# Shaping a minibinder against a bacterial S23 ribosomal protein

The target, S23 ribosomal protein: MSLPKSLLDLKLVQETRKFIVIIYRITDLLPDTEKYGLVSQMRRAVTSILANIVEGYGRETKKDKLHFYIIARGSFREIECFILILKDLSYISIEQYNYLVKSKDVVGGLLTNFIKSKS

The starting binder, 91 residues long: MKAPGLVVVSKSGNIILMDDDGDEVILKADGIKNSESIKKVLSALKTKEEEEKLLKLLKELRKEAKKRKLPNSVKHIDKLTKALKKKMKKR

Here is the predicted structure of the unmutated complex.
């Protein structure tokens, strides 16, 4: 089965996919010592946002759907923490940090509104 | 493509420029088709503010590429920077 067009057309899904690419580009900057640390953790967290949105979309009941969307929000909060850590460790420039914050704020706002609309 | 908001250097030394829509232009470490890519980036810059922002991003990226000992990346950053400064003088 293919993913439904109604899911793929959601602004939340489109912006989350863009955000995932951005996180992959940024984590490519990190030293090899972070390969199994921050690189792995950030990529796991950011892909989990989308995976849980997709999982929730496929569930039948409102309660089941919301459960997965709340898990997606948890993964989003993990990414926010990791972005701060990238700045604190000076792994990214202030300009790269500001770009990441802008991008995550777009996803965060869409996710918050999406969860509100489904609760 | 819109004016880039993010610039990074990959482990292979490619320069990746991204706009806010997620569209990319790549300056390859080997230099192949970089003149065409530079032209595309410059044509996306509509205002002096966008030009100044990219110049700042390139200055920081150059420092990073130099610290990582990526001389081809530094060369390609310098080529884009020179072309950008030339465009800015014509305003």
């Amino acid at each position: 089965m293919s993913l439904p067009k109604s899911l793929l057309d959601l602004k939340l899904v489109q912006e989350t996919r863009k955000f995932i690419v951005i996180i992959y580009r940024i984590t490519d900057l990190l030293p090899d010592t972070e390969k199994y640390g921050l690189v792995s953790q950030m990529r796991r967290a950011v892909t989990s946002i989308l995976a849980n949105i997709v999982e929730g979309y496929g569930r039948e009941t409102k309660k089941d759907k919301l459960h997965f969307y709340i898990i997606a929000r948890g993964s989003f909060r993990e990414i926010e923490c990791f972005i701060l850590i990238l700045k604190d460790l000076s792994y990214i420039s202030i300009e790269q940090y500001n770009y990441l914050v802008k991008s995550k704020d777009v996803v965060g706002g869409l996710l918050t509104n999406f969860i509100k609309s489904k609760s | 493509m819109k004016a880039p908001g993010l610039v990074v250097v990959s482990k292979s030394g490619n320069i990746i420029l991204m706009d806010d829509d997620g569209d990319e232009v790549i300056l390859k470490a080997d230099g192949i088709k970089n003149s065409e890519s530079i032209k595309k980036v410059l044509s996306a810059l509509k205002t002096k503010e966008e030009e100044e922002k990219l110049l700042k991003l390139l200055k920081e990226l150059r420092k990073e590429a130099k610290k990582r000992k990526l001389p081809n990346s530094v060369k390609h950053i310098d080529k884009l920077t020179k072309a950008l400064k030339k465009k800015m003088k014509k305003r």

The site is mostly helical. One stretch of the target supplies Lys18, Ile22, Arg25, Leu29 and Asp32, and another supplies Glu95, Gln96, Tyr99 and Lys102. The binder meets them with its strands, their loops and helix 2.

Every structure and every effect on binding here comes from computer prediction, not measurement. Each design mutates the incumbent, the best binder so far, and is compared with it.

## The strands and their loops

Q: Is M18V/D20F predicted to bind more strongly than the starting binder?

A: No, more weakly. In strand 2, the binder's Met18 rests against target Ile22, which the shorter valine only grazes. Loop residue Asp20 forms a salt bridge with target Lys102; phenylalanine instead lies against Tyr99, Lys102 and Ser103, with a backbone hydrogen bond to Tyr99. These gains, and a new salt bridge from binder Asp21 to target Lys18, apparently fail to cover the losses.

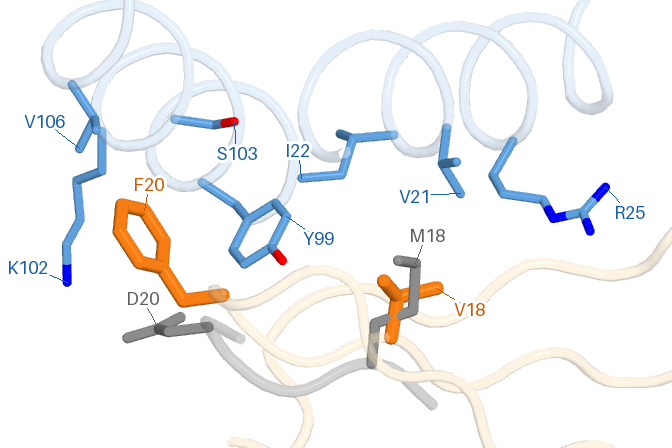
M18V/D20F near target Ile22, Tyr99 and Lys102, with old side chains gray, new ones orange and target residues blue. Only one of the repeated predictions is pictured each time, with dashes for its possible hydrogen bonds; the description keeps to bonds found in a majority of the models.

Q: With L6I, would the modelled binder hold the target more firmly?

A: No, less firmly. The binder's Leu6, in strand 1, sits against target Gln96 and Tyr99. Isoleucine is equally hydrophobic but branches nearer the backbone. The variant has no reliable bound position, so contacts cannot explain the drop.

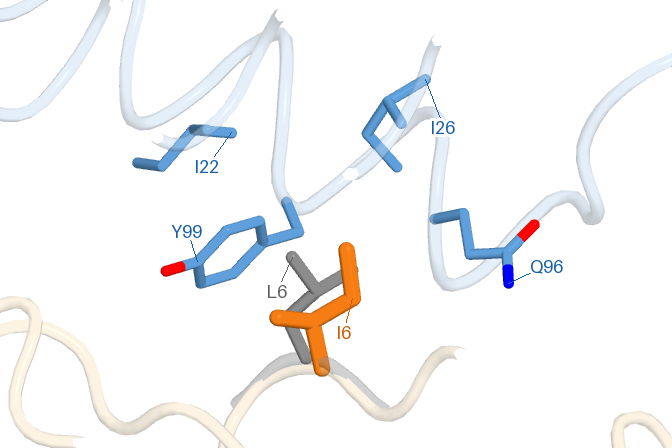
L6I beside target Ile22, Ile26, Gln96 and Tyr99.

Q: G22V: keep or toss, going by predicted binding?

A: Keep; it improves. The binder's Gly22, in strand 3, makes no lasting contact. Valine reaches target Lys18, Val21 and Ile22, and binder Met18 now also leans on target Arg25. A small hydrophobic side chain probably covers nonpolar surface that glycine leaves bare. This design becomes the incumbent.

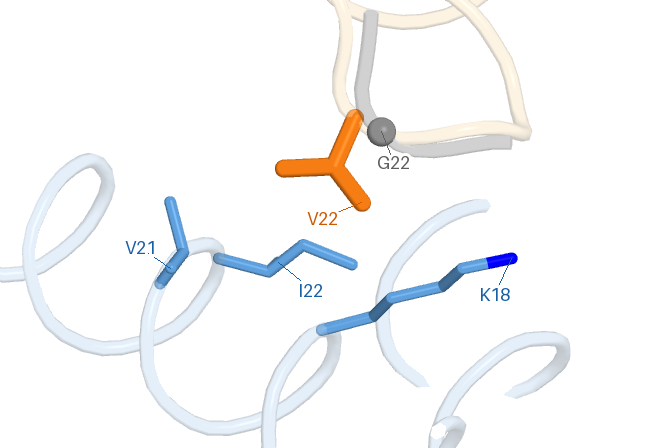
G22V facing target Lys18, Val21 and Ile22.

Q: What is the computed consequence of K11V/E60Q?

A: Greatly reduced binding, with no dependable pose. In the incumbent, loop residue Lys11 lies against target Asp32, forms a salt bridge with it, and shares a backbone hydrogen bond with Asp28. Valine cannot supply that charge. E60Q removes a helix 2 charge near the like-charged target Glu95, which sounds helpful, so suspicion falls on position 11 without proof.

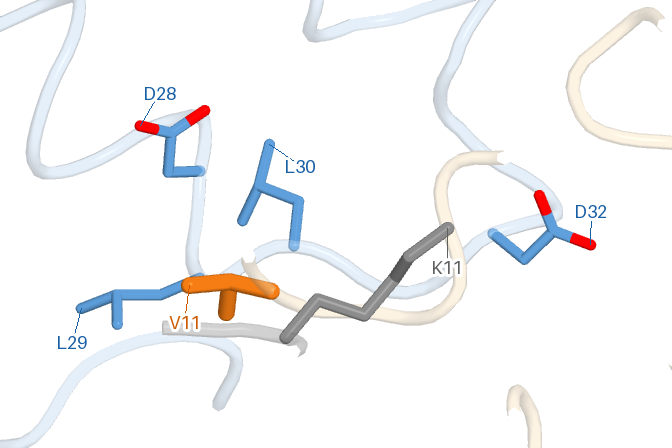
K11V near target Asp28, Leu29, Leu30 and Asp32.

Q: Any predicted binding penalty from D19E?

A: Yes, a large one, and the model cannot place the binder with confidence. The binder's Asp19, in strand 2, makes a backbone hydrogen bond to target Tyr99. Glutamate keeps the charge and adds just one carbon, so this contact offers no clear explanation.

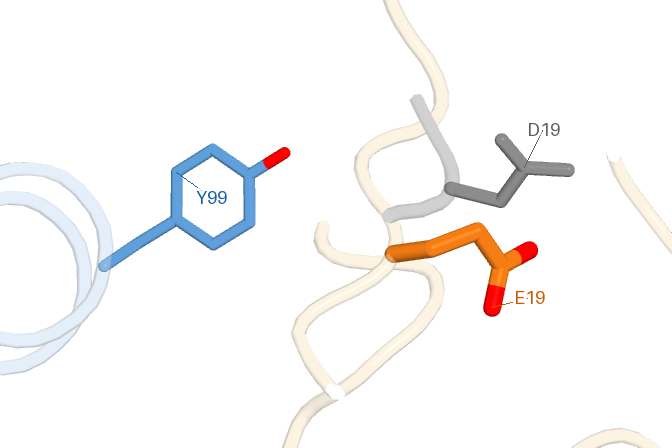
D19E beside target Tyr99.

Q: Would G5N/D19N count as affinity-maturing in the model?

A: No, predicted affinity erodes sharply and the pose is uncertain. The binder's Gly5, in strand 1, just brushes target Tyr99, to which Asp19 bonds through the backbone. Asparagine might crowd position 5, or position 19 may need aspartate specifically.

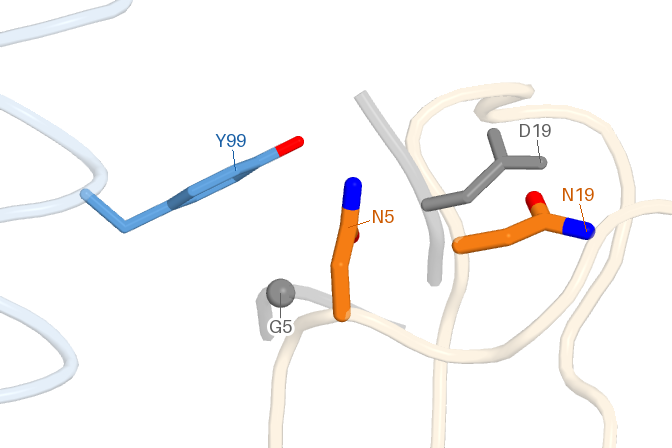
G5N/D19N around target Tyr99.

Q: Is K11T/I16M expected to be a stronger binder than the incumbent?

A: No, far weaker, with no trustworthy placement. Threonine cannot reproduce binder Lys11's salt bridge to target Asp32. In strand 2, methionine replaces the branched Ile16, which rests on target Arg25, with a more flexible chain. Either could be responsible.

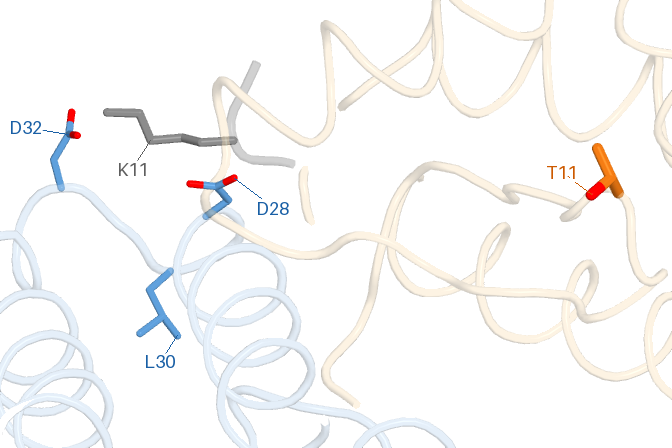
K11T, with the variant overlaid on the earlier pose, near target Asp28, Leu30 and Asp32.

Q: Would V8T/K11N give a firmer computed grip?

A: No, a much looser one, and no convincing complex emerges. The binder's Val8, in strand 1, meets target Leu29, and threonine would bring a hydroxyl to that hydrophobic contact. Asparagine also removes Lys11's charge opposite target Asp32. Position 11 is again a suspect, but never a lone one.

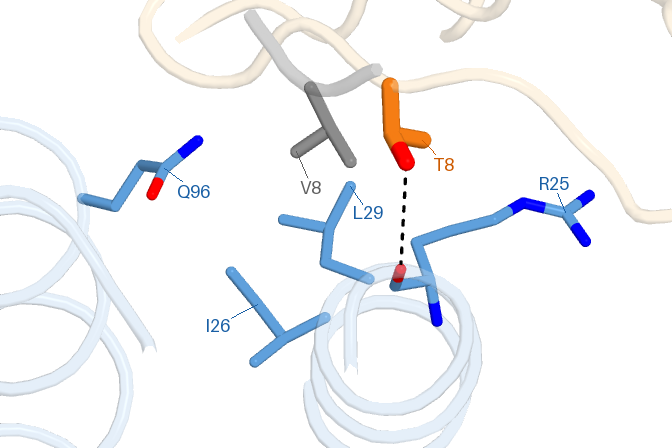
V8T among target Arg25, Ile26, Leu29 and Gln96.

Q: G5P: keep or toss, on modelled binding?

A: Toss; it worsens greatly, leaving the pose unresolved. The binder's Gly5 hardly contacts target Tyr99, so little direct interaction is at stake. Proline restricts the backbone and lacks an amide hydrogen, which may disturb strand 1 just ahead of Leu6 and Val7, both in contact with target Gln96.

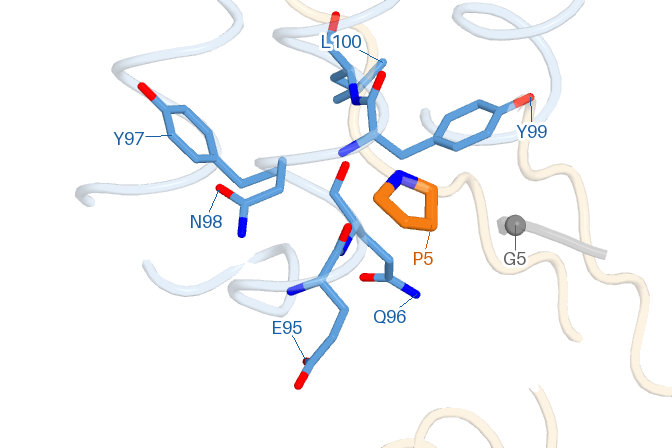
G5P, with the variant overlaid on the earlier pose, near target Glu95, Gln96 and Tyr99.

Q: How does D20N/D21H affect predicted binding?

A: It reduces it heavily, and no pose is credible. The binder's loop residues Asp20 and Asp21 form salt bridges with target Lys102 and Lys18, respectively. Both negative charges disappear together, plausibly unfastening the loop from the two lysines.

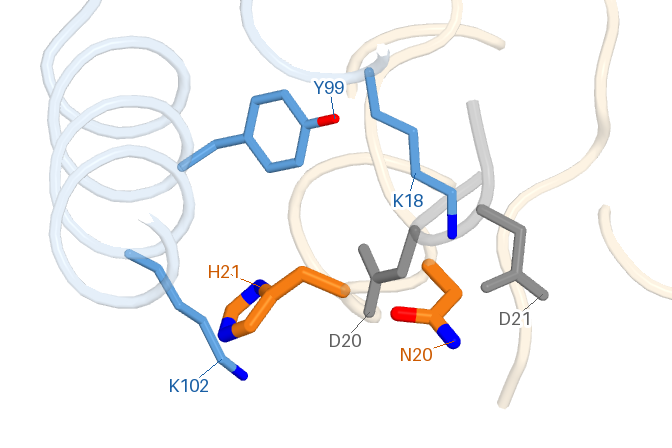
D20N/D21H near target Lys18, Tyr99 and Lys102.

## Helix 2 and the loop at position 11

Q: Does K11R/R68S carry a computed binding penalty?

A: None, and no bonus either, so the incumbent stays. The binder's Arg11 keeps the backbone hydrogen bond with target Asp28 but loses lysine's packing and salt bridge with Asp32. In helix 2, serine gives up Arg68's faint touch on target Leu29. The salt bridge thus seems dispensable here; a long, positive side chain may be enough.

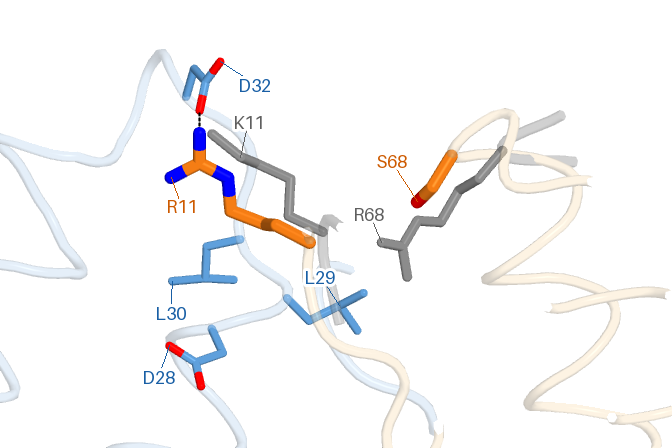
K11R/R68S near target Asp28, Leu29, Leu30 and Asp32.

Q: Is E60L/R68Q predicted to mature affinity?

A: No, it erodes it severely, without a reliable pose. Leucine removes binder Glu60's like charge near target Glu95, and glutamine replaces Arg68, which only skims target Leu29. Neither contact accounts for so large a loss.

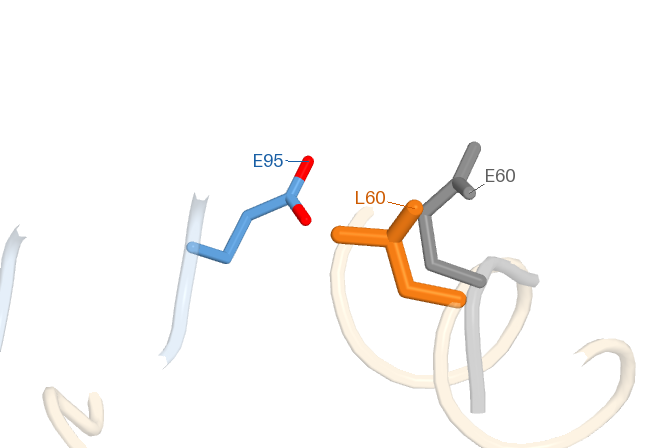
E60L, with the variant overlaid on the earlier pose, beside target Glu95.

Q: Does the model make E64Q/K79A a stronger binder?

A: Yes, far stronger. In helix 2, the binder's Glu64 scarcely meets target Gln96, whereas Gln64 hydrogen-bonds to it. An amide can donate hydrogen bonds as well as accept them, which may suit this spot. The like-charge pairing of binder Glu60 with target Glu95 also disappears.

Position 79, in helix 3, has no stable target contact before or after. E64Q is therefore the likelier cause, though it is not tested alone. Both mutations enter the incumbent.

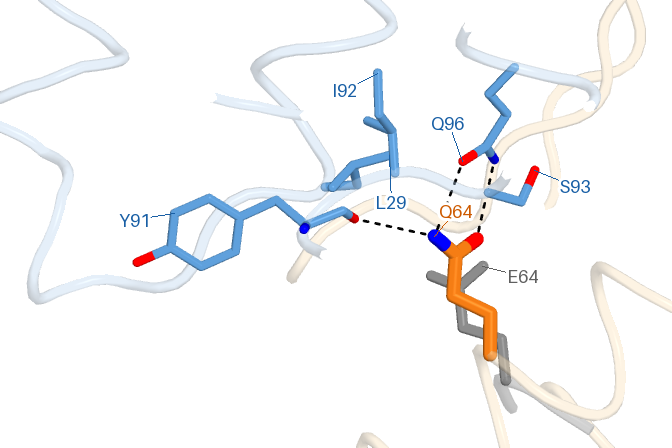
E64Q near target Leu29, Tyr91, Ile92, Ser93 and Gln96.

## Strand 1 and the surrounding contacts

Q: With L6I/D20E, is the binder expected to hold on more firmly?

A: No, less firmly. The binder's Ile6 retains target Gln96 and Tyr99 and adds Ile26. Asp20, however, has both a hydrogen bond to target Tyr99 and a salt bridge with Lys102, and Glu20 loses them, merely brushing Lys18 and Tyr99. The right charge may be of little use at the wrong length, although L6I could share the blame.

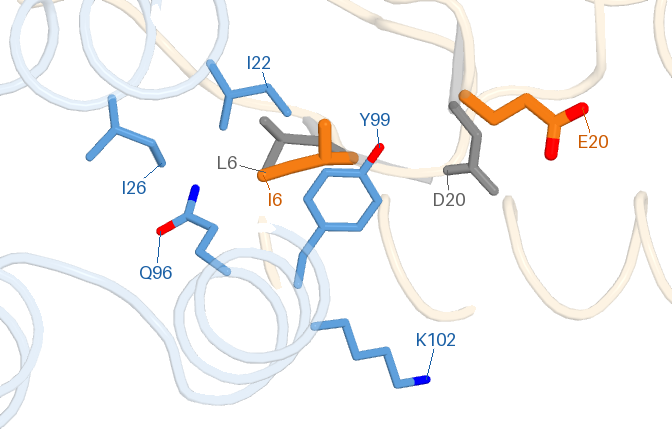
L6I/D20E near target Ile26, Gln96, Tyr99 and Lys102.

Q: V8I/E60A: keep or toss, by predicted binding?

A: Keep; it improves. The binder's Val8 contacts target Leu29, and isoleucine's extra carbon extends the packing to Arg25. Ala60, like Glu60 before it, is only marginally in touch with target Glu95. Fuller packing is a plausible cause, though removing an acid near Glu95 may also help. Both mutations are carried forward.

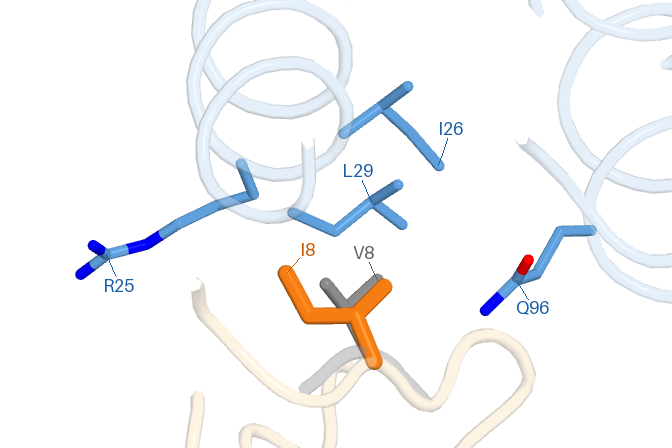
V8I among target Arg25, Ile26, Leu29 and Gln96.

Q: What is the modelled consequence of L6I on this incumbent?

A: Essentially unaltered binding, and Leu6 stays. Either side chain rests on target Gln96 and Tyr99. Binder Ile8 picks up target Ile26 and binder Lys11 picks up Pro31, without clear benefit. The same mutation hurts the starting binder, so its effect appears to depend on the surrounding sequence.

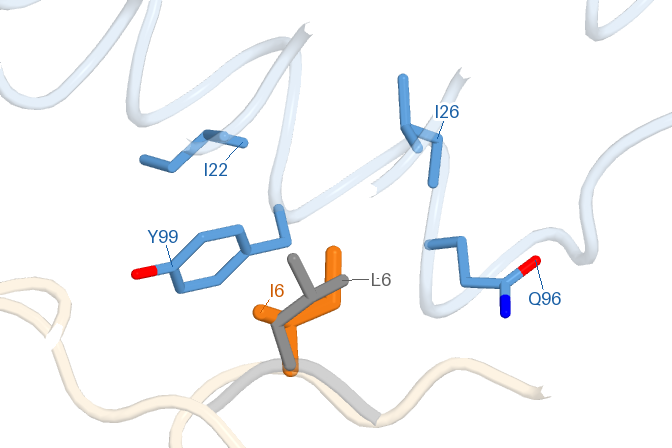
L6I near target Ile22, Ile26, Gln96 and Tyr99.

Q: Any expected binding penalty from E24K/R68M?

A: Yes, a heavy one, with the binder's placement in doubt. Its Glu24, in strand 3, forms a salt bridge with target Arg25, and lysine would turn that attraction into repulsion. Binder Arg68 now hydrogen-bonds to the backbone of target Leu29, which methionine's side chain cannot do. Both losses could contribute.

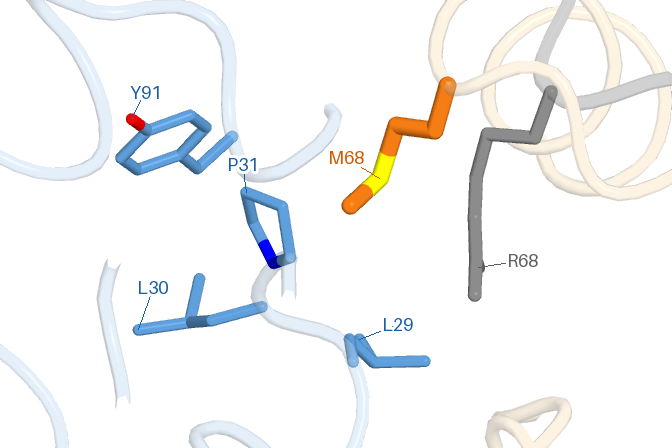
R68M near target Leu29, Leu30, Pro31 and Tyr91.

Q: Would S10D/L61P be an affinity-maturing change, as computed?

A: No, predicted affinity falls steeply. The binder's Ser10, in strand 1, lightly touches target Asp28 and Leu29, while Leu61, in helix 2, grazes Gln96. Neither replacement holds a contact. Binder Lys11 also loses its backbone bond to target Asp28 and its packing on Asp32, and binder Asp20 loses its hydrogen bond to Tyr99. An acid near Asp28 or a proline within a helix could each unsettle the interface.

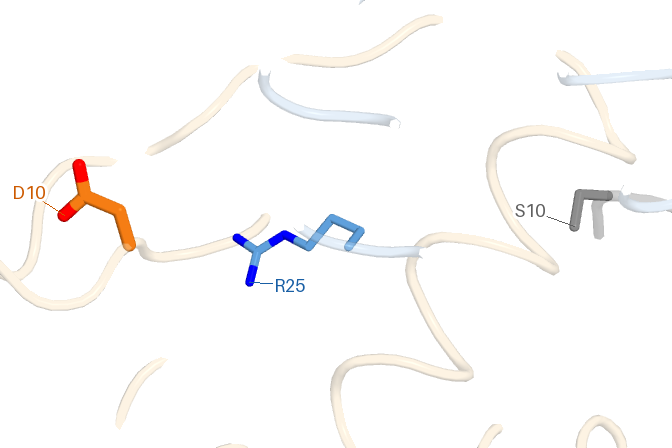
S10D, with the old binder overlaid on the new pose, shown with target Arg25.

Q: Is L6V a stronger predicted binder than the incumbent?

A: No, weaker, so Leu6 remains. The binder's Val6 still meets target Gln96 and Tyr99, but the interface shifts. Binder Ile8 gains target Ile26, Arg68 settles against Leu29, and Asp19 makes a backbone hydrogen bond to Tyr99. Meanwhile binder Lys11 stops packing on Asp32 and Asp20 loses its bond to Tyr99. The smaller side chain may seat the strands less well.

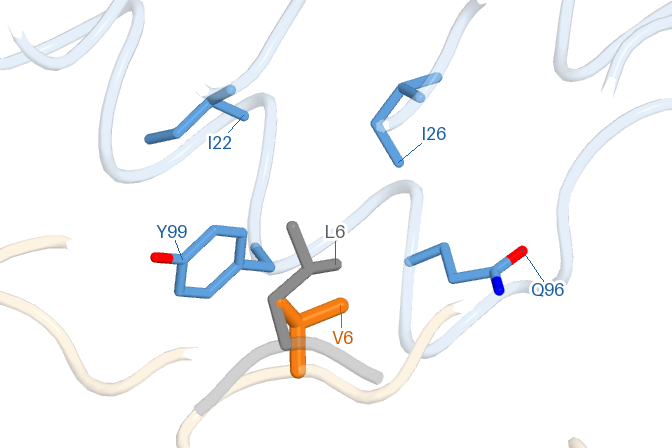
L6V near target Ile22, Ile26, Gln96 and Tyr99.

## The whole interface

The best design overall combines V8I/G22V/E60A/E64Q/K79A. It is predicted to bind far better than the starting binder, with a confidently modelled interface.

Its sequence: MKAPGLVIVSKSGNIILMDDDVDEVILKADGIKNSESIKKVLSALKTKEEEEKLLKLLKALRKQAKKRKLPNSVKHIDALTKALKKKMKKR

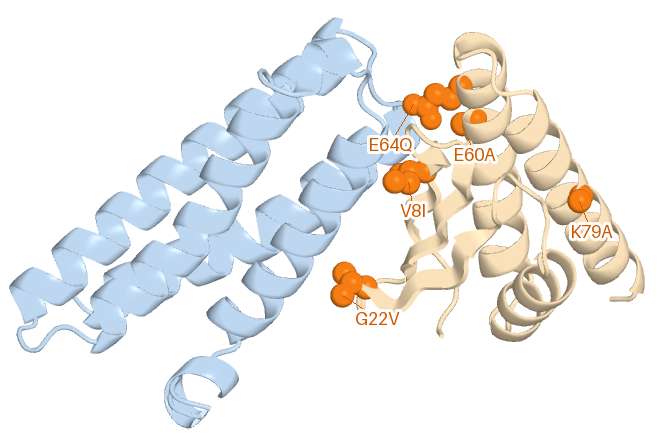
The final complex, with the target pale blue, the binder pale orange and side chains that differ from the start as orange spheres.

The predictions favor hydrophobic side chains on the binder's strands: Leu6 against target Gln96 and Tyr99, Ile8 against Arg25 and Leu29, Ile16 and Met18 against Arg25, and Val22 against Lys18, Val21 and Ile22. Only the mutation at position 22 yields a gain on its own.

Around these, they favor complementary charges: binder Asp20, Asp21 and Glu24 opposite target Lys102, Lys18 and Arg25, and lysine or perhaps arginine at position 11, near target Asp28 and Asp32. On helix 2, Leu57 rests on target Glu95, and position 60 does well with alanine. Hydrogen-bond donors complete the fit, with Gln64 reaching target Gln96 and the Tyr91 backbone, and Arg68 the Leu29 backbone.

The predictions disfavor proline at binder position 5, valine at 6 and glutamate at 19. On the weaker evidence of paired mutations, they also argue against replacing the acids at 20, 21 and 24, short neutral side chains at 11, and combining an acid at 10 with proline in helix 2.